# Fitting a nanobody to a JAB1/MPN/MOV34 domain

The surface this nanobody covers includes a helix bearing hydrophobic side chains and a glutamate, a neighboring strand, and loops with aromatic and acidic residues. It belongs to a JAB1/MPN/MOV34 metalloenzyme domain-containing protein from unclassified Chloroflexota. All structures and outcomes here are computed, not measured, and changes in binding reflect how a prediction rates each variant's interface.

Target sequence: MSPDSVQISQTAMRIMERQVREAAPLEACGLVGGPPGRGQLVLPVENAAASPTRFRMAPQGQLDALFSLERRGLELVAIYHSHPAGPVMPSATDLEEAAYPEAAYLIWAPDATGWSCRAFALREGQFQLVPLEVVG

Starting nanobody: QVQLQESGGGLVQAGGSLRLSCAASGSIPFIYKMGWYRQAPGKQRELLASIGIAGRTKYADSVKDRFTISRDNAKNTVYLQINSLKPEDTAVYYCNSYVVGNRFFFSQYWGQGTQVTVSS

Co-folded model of the target and the binder:
């Protein structure tokens, strides 16, 4: 079931923002876990592509993060990555390769004042913008 | 790559039980999650149950009291025990897996399905 919206804790937002900012100009990526629909725990994953325009989560890092979420009783709430050259929208490659509709997809990109993030749901082969609420 | 083969479907009377099997082969260590879905004629495919990398199970509300997902790691096989069957459970049952590290996100693999028919 793809999400209609997603809540992300303020702490989780700050952790992701720091990672994407510090990795620029390379893309950064990772997972966000928590109760259903509420992202609280950020698990950064190495970008195996080491590229400013592509990302690939390192396979062992992804497996370790997923195992950790499950052991903690947490859901995979969101998958995130950054576009250091913008835009804050999924690319055609992101759409072609996304296959897990139960998670929200978060895209980070710089704007005039820093970094911004948007959330998307994968529905019927398309990304649809959904509300992102920063909580706590 | 992962290949999935379902078995154990068939014709059963209402109130009966079946045990569906899904044998996995290929890139087994990279499987994140496996699940069972069903699709009745003219209906959308629906998720019934899943089992994760650490063994955590989840169920759709419609089946949580009657269906049980389990795993035998030695046989690389996931099972769905389906009890107290009703005619509305008639469908093709599909096994699914999500696999990490194969592409940029997850790769998704499906079996060919096994028919379950519940007679009154």
């Amino acid at each position: 079931m793809s999400p209609d919206s997603v809540q992300i804790s303020q702490t989780a937002m700050r952790i992701m923002e720091r990672q994407v900012r510090e990795a620029a100009p390379l893309e950064a990526c990772g997972l966000v876990g928590g109760p259903p629909g509420r992202g609280q725990l950020v698990l950064p994953v190495e970008n195996a592509a080491a590229s400013p325009t592509r990302f690939r989560m390192a396979p062992q890092g992804q497996l370790d993060a997923l195992f950790s979420l499950e052991r903690r009783g947490l859901e995979l709430v969101a998958i995130y990555h950054s576009h250091p050259a913008g835009p804050v929208m999924p690319s055609a490659t992101d759409l072609e390769e996304a296959a897990y509709p139960e998670a929200a997809y978060l895209i980070w990109a710089p704007d005039a004042t820093g970094w911004s993030c948007r959330a998307f749901a994968l529905r019927e082969g398309q990304f649809q913008l959904v509300p992102l609420e920063v909580v706590g | 790559q992962v290949q999935l083969q379902e078995s154990g479907g068939g014709l059963v009377q209402a109130g009966g039980s079946l045990r569906l099997s899904c044998a996995a082969s290929g890139s087994i260590p990279f499987i994140y999650k496996m699940g069972w879905y069903r699709q009745a004629p003219g209906k959308q495919r629906e998720l019934l149950a899943s089992i994760g990398i650490a063994g955590r199970t989840k169920y759709a509300d419609s089946v949580k009291d009657r269906f049980t997902i389990s795993r035998d790691n030695a046989k690389n096989t996931v099972y769905l025990q389906i009890n107290s069957l009703k005619p509305e459970d008639t469908a093709v049952y599909y096994c699914n897996s999500y696999v990490v590290g194969n592409r940029f996100f997850f790769s998704q693999y499906w079996g060919q399905g096994t028919q379950v028919t519940v007679s009154s």

Residues are numbered sequentially along each chain, without an antibody numbering scheme. Each step mutates the baseline, the best binder so far, and its mutations carry forward only if they bring a predicted gain.

## Phe30Tyr and Phe106Met

The binder's Phe30, in CDR1, rests on target Leu63, while Phe106, in CDR3, meets target Leu66, Leu76 and Tyr100. What happens when they become tyrosine and methionine?

The prediction is about the same. Tyr30 adds target Pro59 and Met106 gives up Leu76. Both mutations may be tolerated, or their effects may cancel.

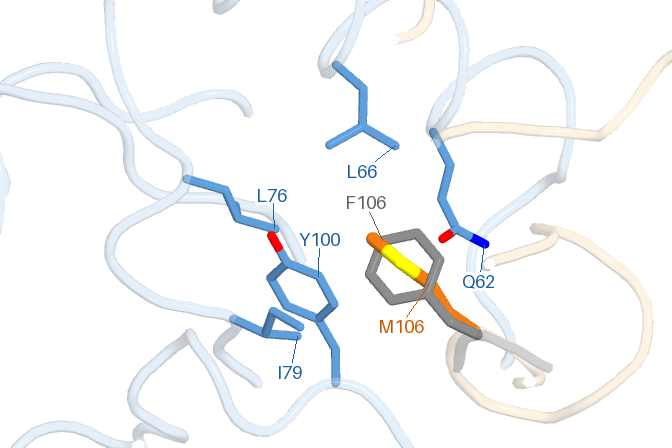
Phe106Met beside target Leu66, Leu76 and Tyr100, with the old side chain gray, the new one orange and target residues blue. Dashes in these pictures mark polar contacts in a single prediction; a bond that most other predictions lack is treated as absent in the text.

## Tyr32Gly and Tyr98Phe

Binder Tyr32 (CDR1) and Tyr98 (CDR3) both touch target Tyr100, and Tyr32 also reaches Leu66. How do glycine at 32 and phenylalanine at 98 compare?

The modelled interface deteriorates. Neither replacement keeps a consistent contact, which suggests that surrounding target Tyr100 matters, though the two effects cannot be separated here.

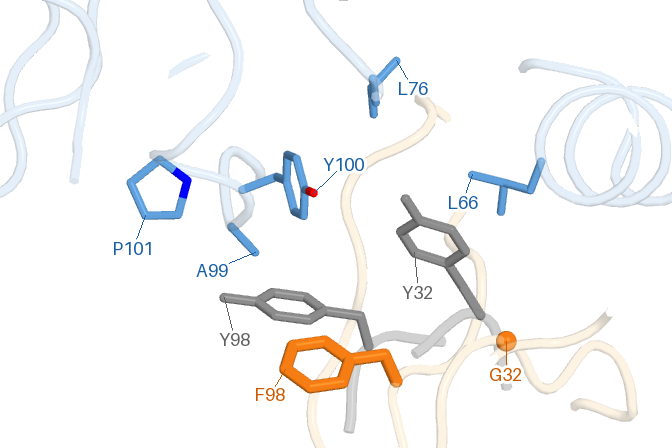
Tyr32Gly and Tyr98Phe near target Leu66, Tyr100 and Pro101.

## Ile53Lys

In CDR2, Ile53 lies against target Leu63 and Phe67, and its backbone hydrogen-bonds to Glu70. What does a positively charged lysine do here?

It brings a predicted loss. Lys53 keeps Phe67 and the backbone bond, but loses Leu63 and forms no salt bridge. This patch of helix probably prefers a hydrophobic partner.

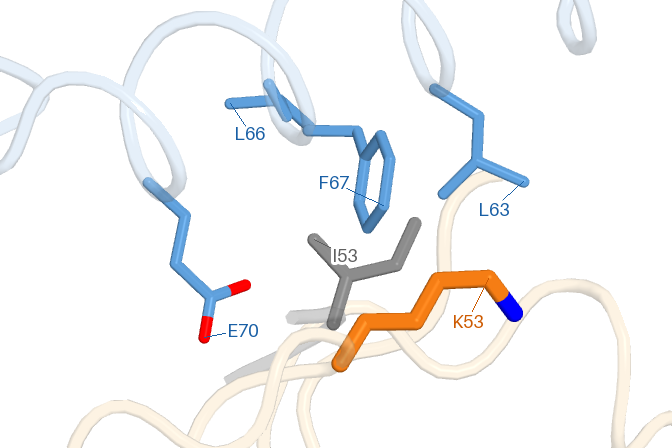
Ile53Lys beside target Leu63, Phe67 and Glu70.

## Tyr32Leu

Leucine is hydrophobic but has no ring. How does it fare in place of binder Tyr32, against target Leu66 and Tyr100?

The result is a predicted loss. Leu32 retains only Leu66, and binder Lys33 loses its hydrogen bond to Tyr100. As with glycine, the likely cost is the missing ring against the target's tyrosine.

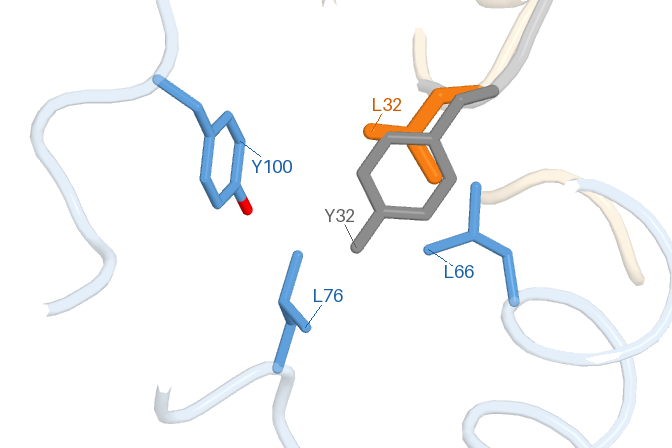
Tyr32Leu with target Leu66, Leu76 and Tyr100.

## Gly101Ala

Gly101 in CDR3 only grazes the target's Arg56 and Pro59. Does adding alanine's methyl group make a difference?

The modelled interface holds steady. Ala101 brushes Pro59, so there seems to be room for the methyl but little for it to do.

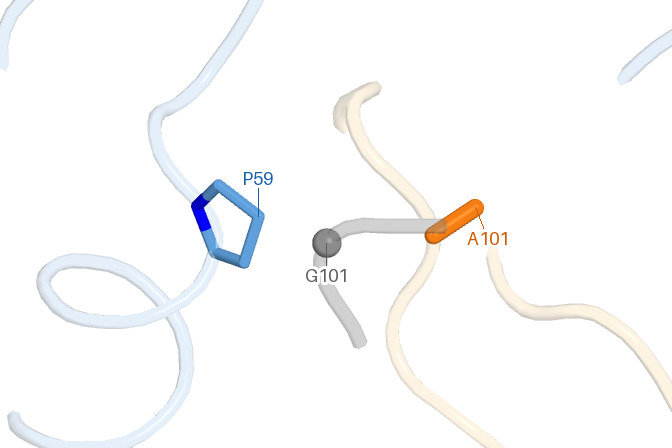
Gly101Ala next to target Pro59.

## Ile53Thr

Threonine is branched like isoleucine, but smaller and polar. What follows when it replaces binder Ile53 against target Leu63 and Phe67?

A predicted loss follows. Like lysine, Thr53 keeps Phe67 and the backbone bond to Glu70 while losing Leu63, supporting the inference that this site needs hydrophobic bulk.

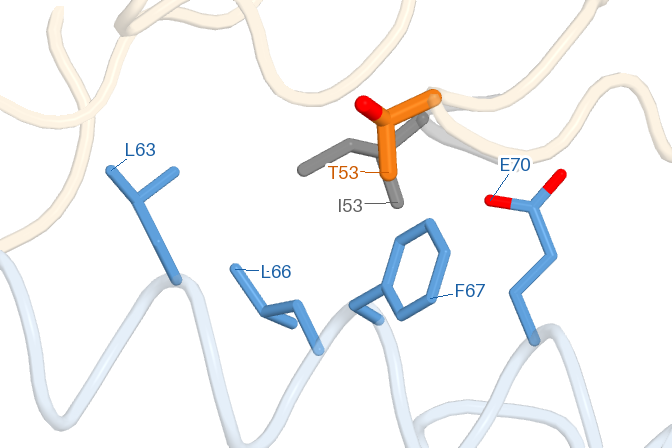
Ile53Thr beside target Leu63, Phe67 and Glu70.

## Gln108Glu

Gln108 in CDR3 has no lasting contact with the target. What comes of giving it a negative charge as glutamate?

The modelled interface improves, and Gln108Glu joins the baseline. Glu108 lightly touches target Ala99, and binder Phe104 picks up target Arg54. The loop may settle differently, but these contacts do not clearly explain the gain.

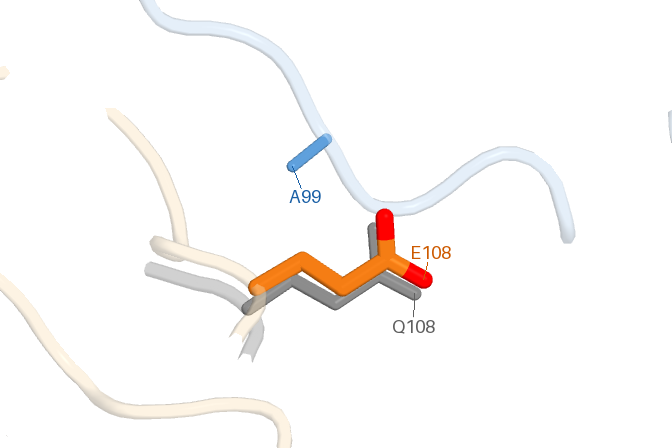
Gln108Glu near target Ala99.

## Gly52Asp and Phe104Tyr

Gly52 in CDR2 skims target Glu70, while Phe104 in CDR3 meets target Arg54, Phe55, Arg56, Thr93 and Glu97. How does the complex respond to aspartate at 52 and tyrosine at 104?

The predicted loss is large. Tyr104 hydrogen-bonds to target Asp94, but Asp52 finds no stable partner and binder Ile53 loses its backbone bond to Glu70. Crowding or charge repulsion near Glu70 is plausible, although neither mutation is tested alone.

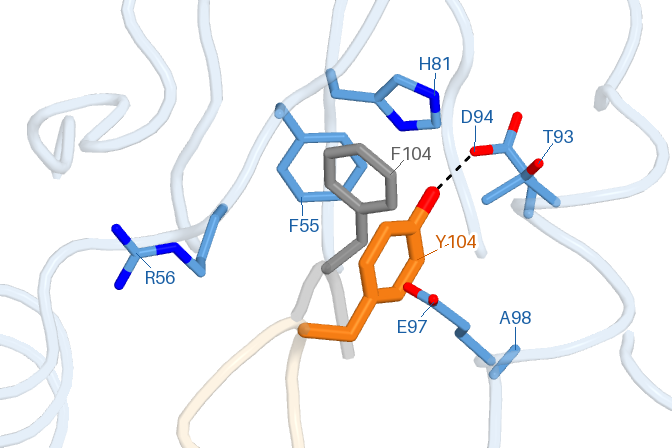
Phe104Tyr among target Phe55, Asp94 and Glu97.

## Ser107Leu

Ser107 in CDR3 makes glancing contact with target Ala99. What does a larger, hydrophobic leucine change?

The modelled interface deteriorates. Leu107 has no consistent contact, and its neighbors shift: binder Phe104 trades target Arg54 and Thr93 for Met57, and binder Phe105 leaves target Phe55. Leucine may disturb the loop without contributing anything itself.

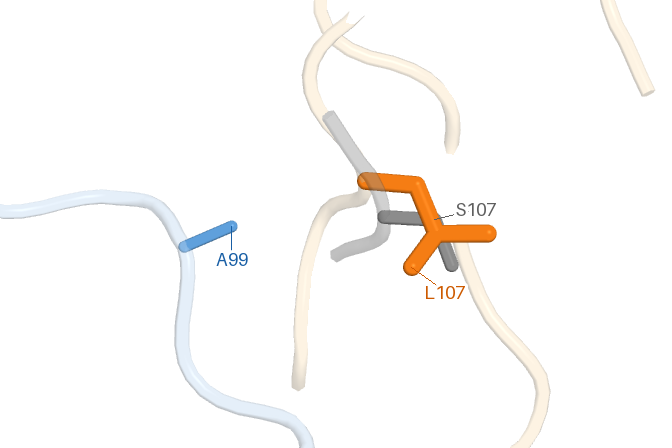
Ser107Leu near target Ala99.

## Ala54Asn

Ala54 in CDR2 nestles against target Phe67, Glu70 and Arg71, with a backbone hydrogen bond to Glu70. What if it becomes asparagine, which can offer hydrogen bonds of its own?

The modelled interface deteriorates sharply. Asn54 touches only Glu70, and the backbone bonds from binder positions 53, 54 and 55 to that glutamate disappear. The larger side chain probably keeps the turn from seating on the helix.

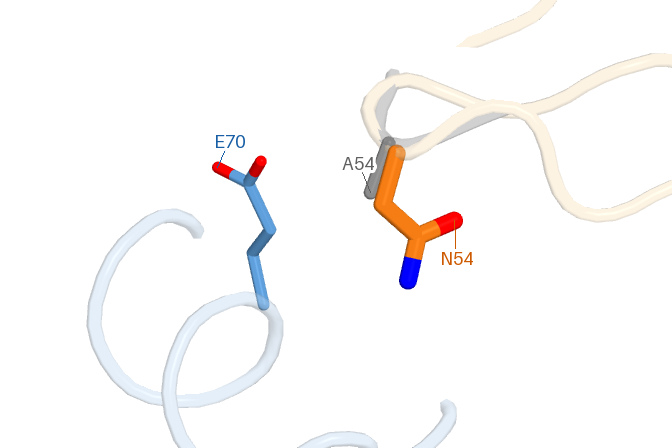
Ala54Asn at target Glu70, with the old binder overlaid on the new pose.

## Phe106Leu

In the current baseline, binder Phe106 contacts target Leu66, Leu76, Ile79 and Tyr100. How does leucine compare?

There is little predicted change. Leu106 keeps only Tyr100 of those partners, but its backbone bonds to target Gln62, and binder Arg103 bonds to the target backbone at Glu96 and Glu97. These hydrogen bonds may offset the lost packing.

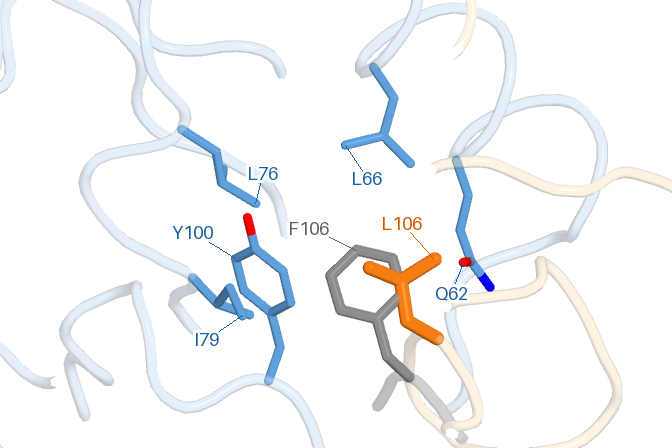
Phe106Leu with target Gln62, Leu66, Leu76 and Tyr100.

## Asn102Gly and Phe105Ser

In CDR3, Asn102 brushes target Arg56, and Phe105 sits among target Phe55, Ile79, Asp94, Glu97, Ala98 and Tyr105. What results from shrinking them to glycine and serine?

A predicted gain results, and both mutations enter the baseline. The backbones of Gly102 and Ser105 hydrogen-bond to target Arg56 and Gln62 respectively, while binder Phe104 reaches target His81 and Tyr105. Smaller side chains may let the loop lie closer, though the credit belongs to the pair.

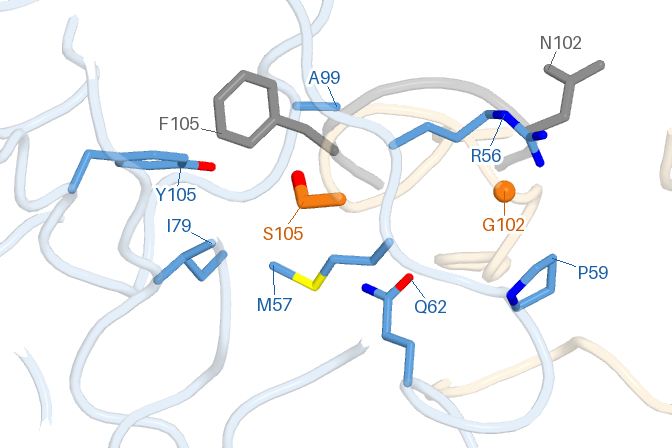
Asn102Gly and Phe105Ser near target Arg56, Gln62 and Tyr105.

## Phe104Gly

Binder Phe104 now touches target Phe55, His81, Glu97, Ala98 and Tyr105. What happens when glycine removes the whole side chain?

The prediction hardly moves, so the baseline keeps Phe104. Gly104 forms a backbone-to-backbone hydrogen bond with target Met57, which binder Ser105 also touches. A backbone fit can apparently stand in for the ring.

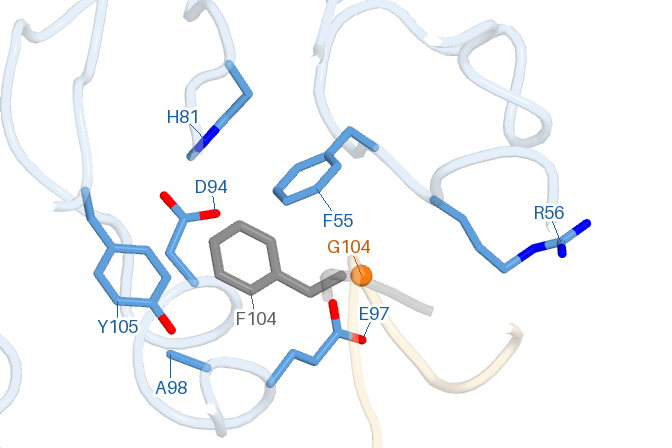
Phe104Gly with target Phe55, His81, Glu97 and Tyr105.

## Gly52Asn and Arg56Lys

Binder Gly52 lies just within reach of target Glu70. The binder's Arg56 bonds to Glu70 through its backbone, hydrogen-bonds to target Gly73 and forms a salt bridge with Glu75. How do asparagine at 52 and lysine at 56 fare?

They bring a large predicted loss. Asn52 bonds to Glu70 and Lys56 keeps the salt bridge, but the backbone bonds from positions 53, 54 and 56 to Glu70 vanish. Both replacements of Gly52 accompany a disrupted turn, hinting that it needs glycine, though neither is isolated.

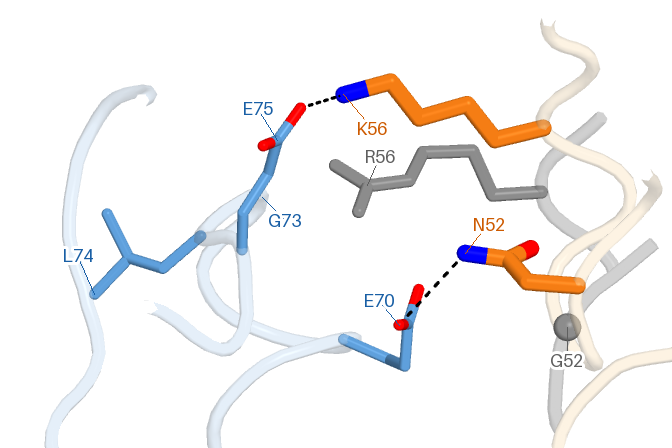
Gly52Asn and Arg56Lys beside target Glu70, Gly73 and Glu75.

## Val100Gly

The binder's Val100, in CDR3, leans on target Gln62 and Leu63. What is the effect of trimming it to glycine?

The modelled interface improves, making this the new baseline. Gly100 only grazes Gln62, but binder Phe30 gains target Gln62 and Leu66, and binder Tyr32 gains Leu76. Removing valine seems to make room for the CDR1 rings.

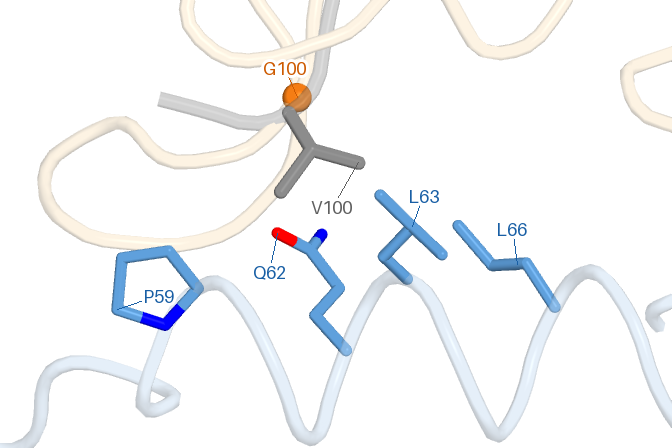
Val100Gly near target Gln62, Leu63 and Leu66.

## Phe106Val

Binder Phe106 spans target Leu66, Leu76 and Tyr100. How does the short, branched valine do in its place?

This step gives a predicted loss. Val106 touches only Tyr100, and binder Tyr32 loses Leu76. Valine may be too short where leucine and methionine appear tolerated, but leucine sheds similar contacts, so the explanation is incomplete.

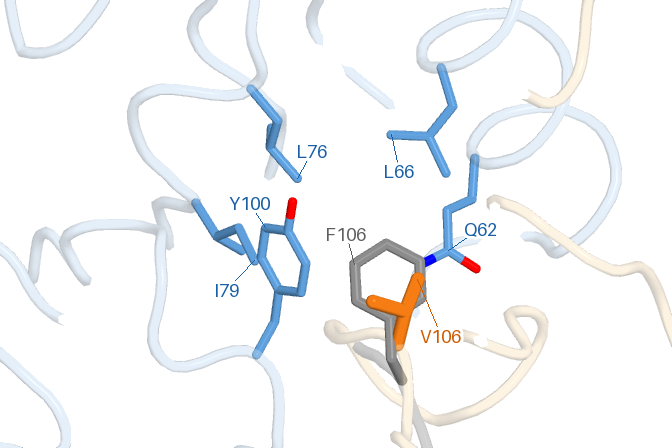
Phe106Val with target Leu66, Leu76 and Tyr100.

## Ser105Lys

Binder Ser105 bonds through its backbone to target Gln62 and also hydrogen-bonds to the backbone of Glu97. What does lysine bring to this acidic neighborhood?

The modelled interface deteriorates. Lys105 forms a salt bridge with target Asp94 and touches Phe55, Glu97, Ala98 and Tyr105, yet serine's bonds are gone and binder Phe104 loses Ala98 and Tyr105. Like the earlier phenylalanine, a bulky residue here may hold the backbone away from Gln62.

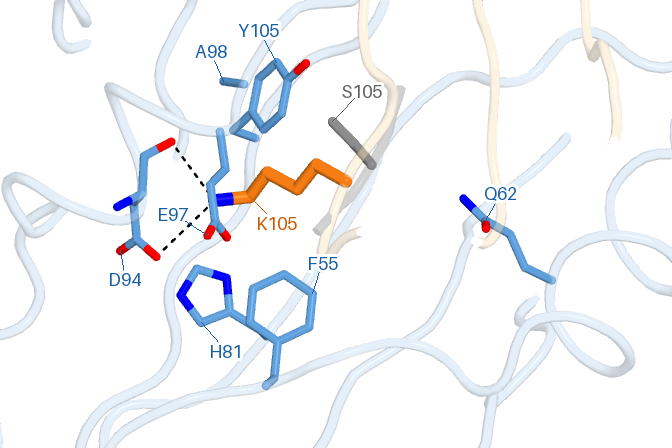
Ser105Lys among target Gln62, Asp94, Glu97 and Tyr105.

## Phe30Leu

Binder Phe30 now covers target Gln62, Leu63 and Leu66. What happens when leucine takes over?

A large predicted loss follows. Leu30 keeps Gln62 and Leu63 but misses Leu66. Since tyrosine appears tolerated in an earlier pair, the reach of a ring may matter, though the contact change is modest for so large an effect.

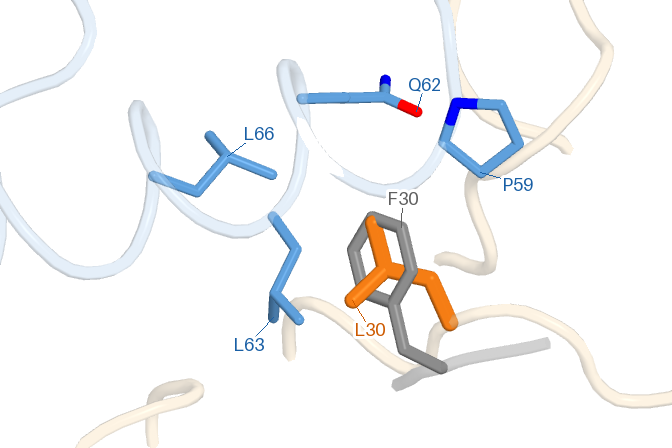
Phe30Leu against target Gln62, Leu63 and Leu66.

## The resulting design and what the target wants

The best design carries Val100Gly, Asn102Gly, Phe105Ser and Gln108Glu, all in CDR3. It shows a large predicted gain over the start, and its interface is modelled with confidence.

Final nanobody: QVQLQESGGGLVQAGGSLRLSCAASGSIPFIYKMGWYRQAPGKQRELLASIGIAGRTKYADSVKDRFTISRDNAKNTVYLQINSLKPEDTAVYYCNSYVGGGRFSFSEYWGQGTQVTVSS

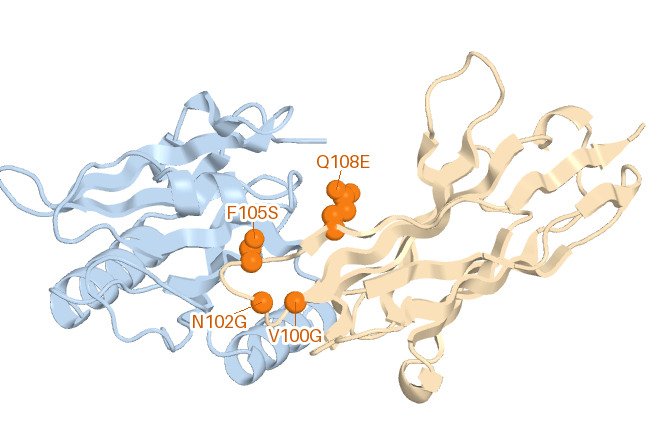
The final complex, with the target pale blue, the binder pale orange and side chains that differ from the start as orange spheres.

The predictions favor aromatic rings at binder positions 30 and 32, covering target Leu63, Leu66 and Tyr100, and a hydrophobic side chain larger than valine at 106. In CDR2, they favor a compact turn whose backbone grips target Glu70, with hydrophobic Ile53, small Ala54 and probably Gly52. Polar replacements in that turn all accompany predicted losses. Binder Arg56 and Lys58 pair with target Glu75, and Lys33 with target Glu102, although no step tests removing those charges.

In CDR3, the predictions favor small residues at 100 and, taken together, at 102 and 105, along with glutamate at 108, while 101 and 104 tolerate some change. They argue against bulk at 105 or 107, and against new side-chain bonds that come at the expense of backbone hydrogen bonds to target Glu70 or Gln62.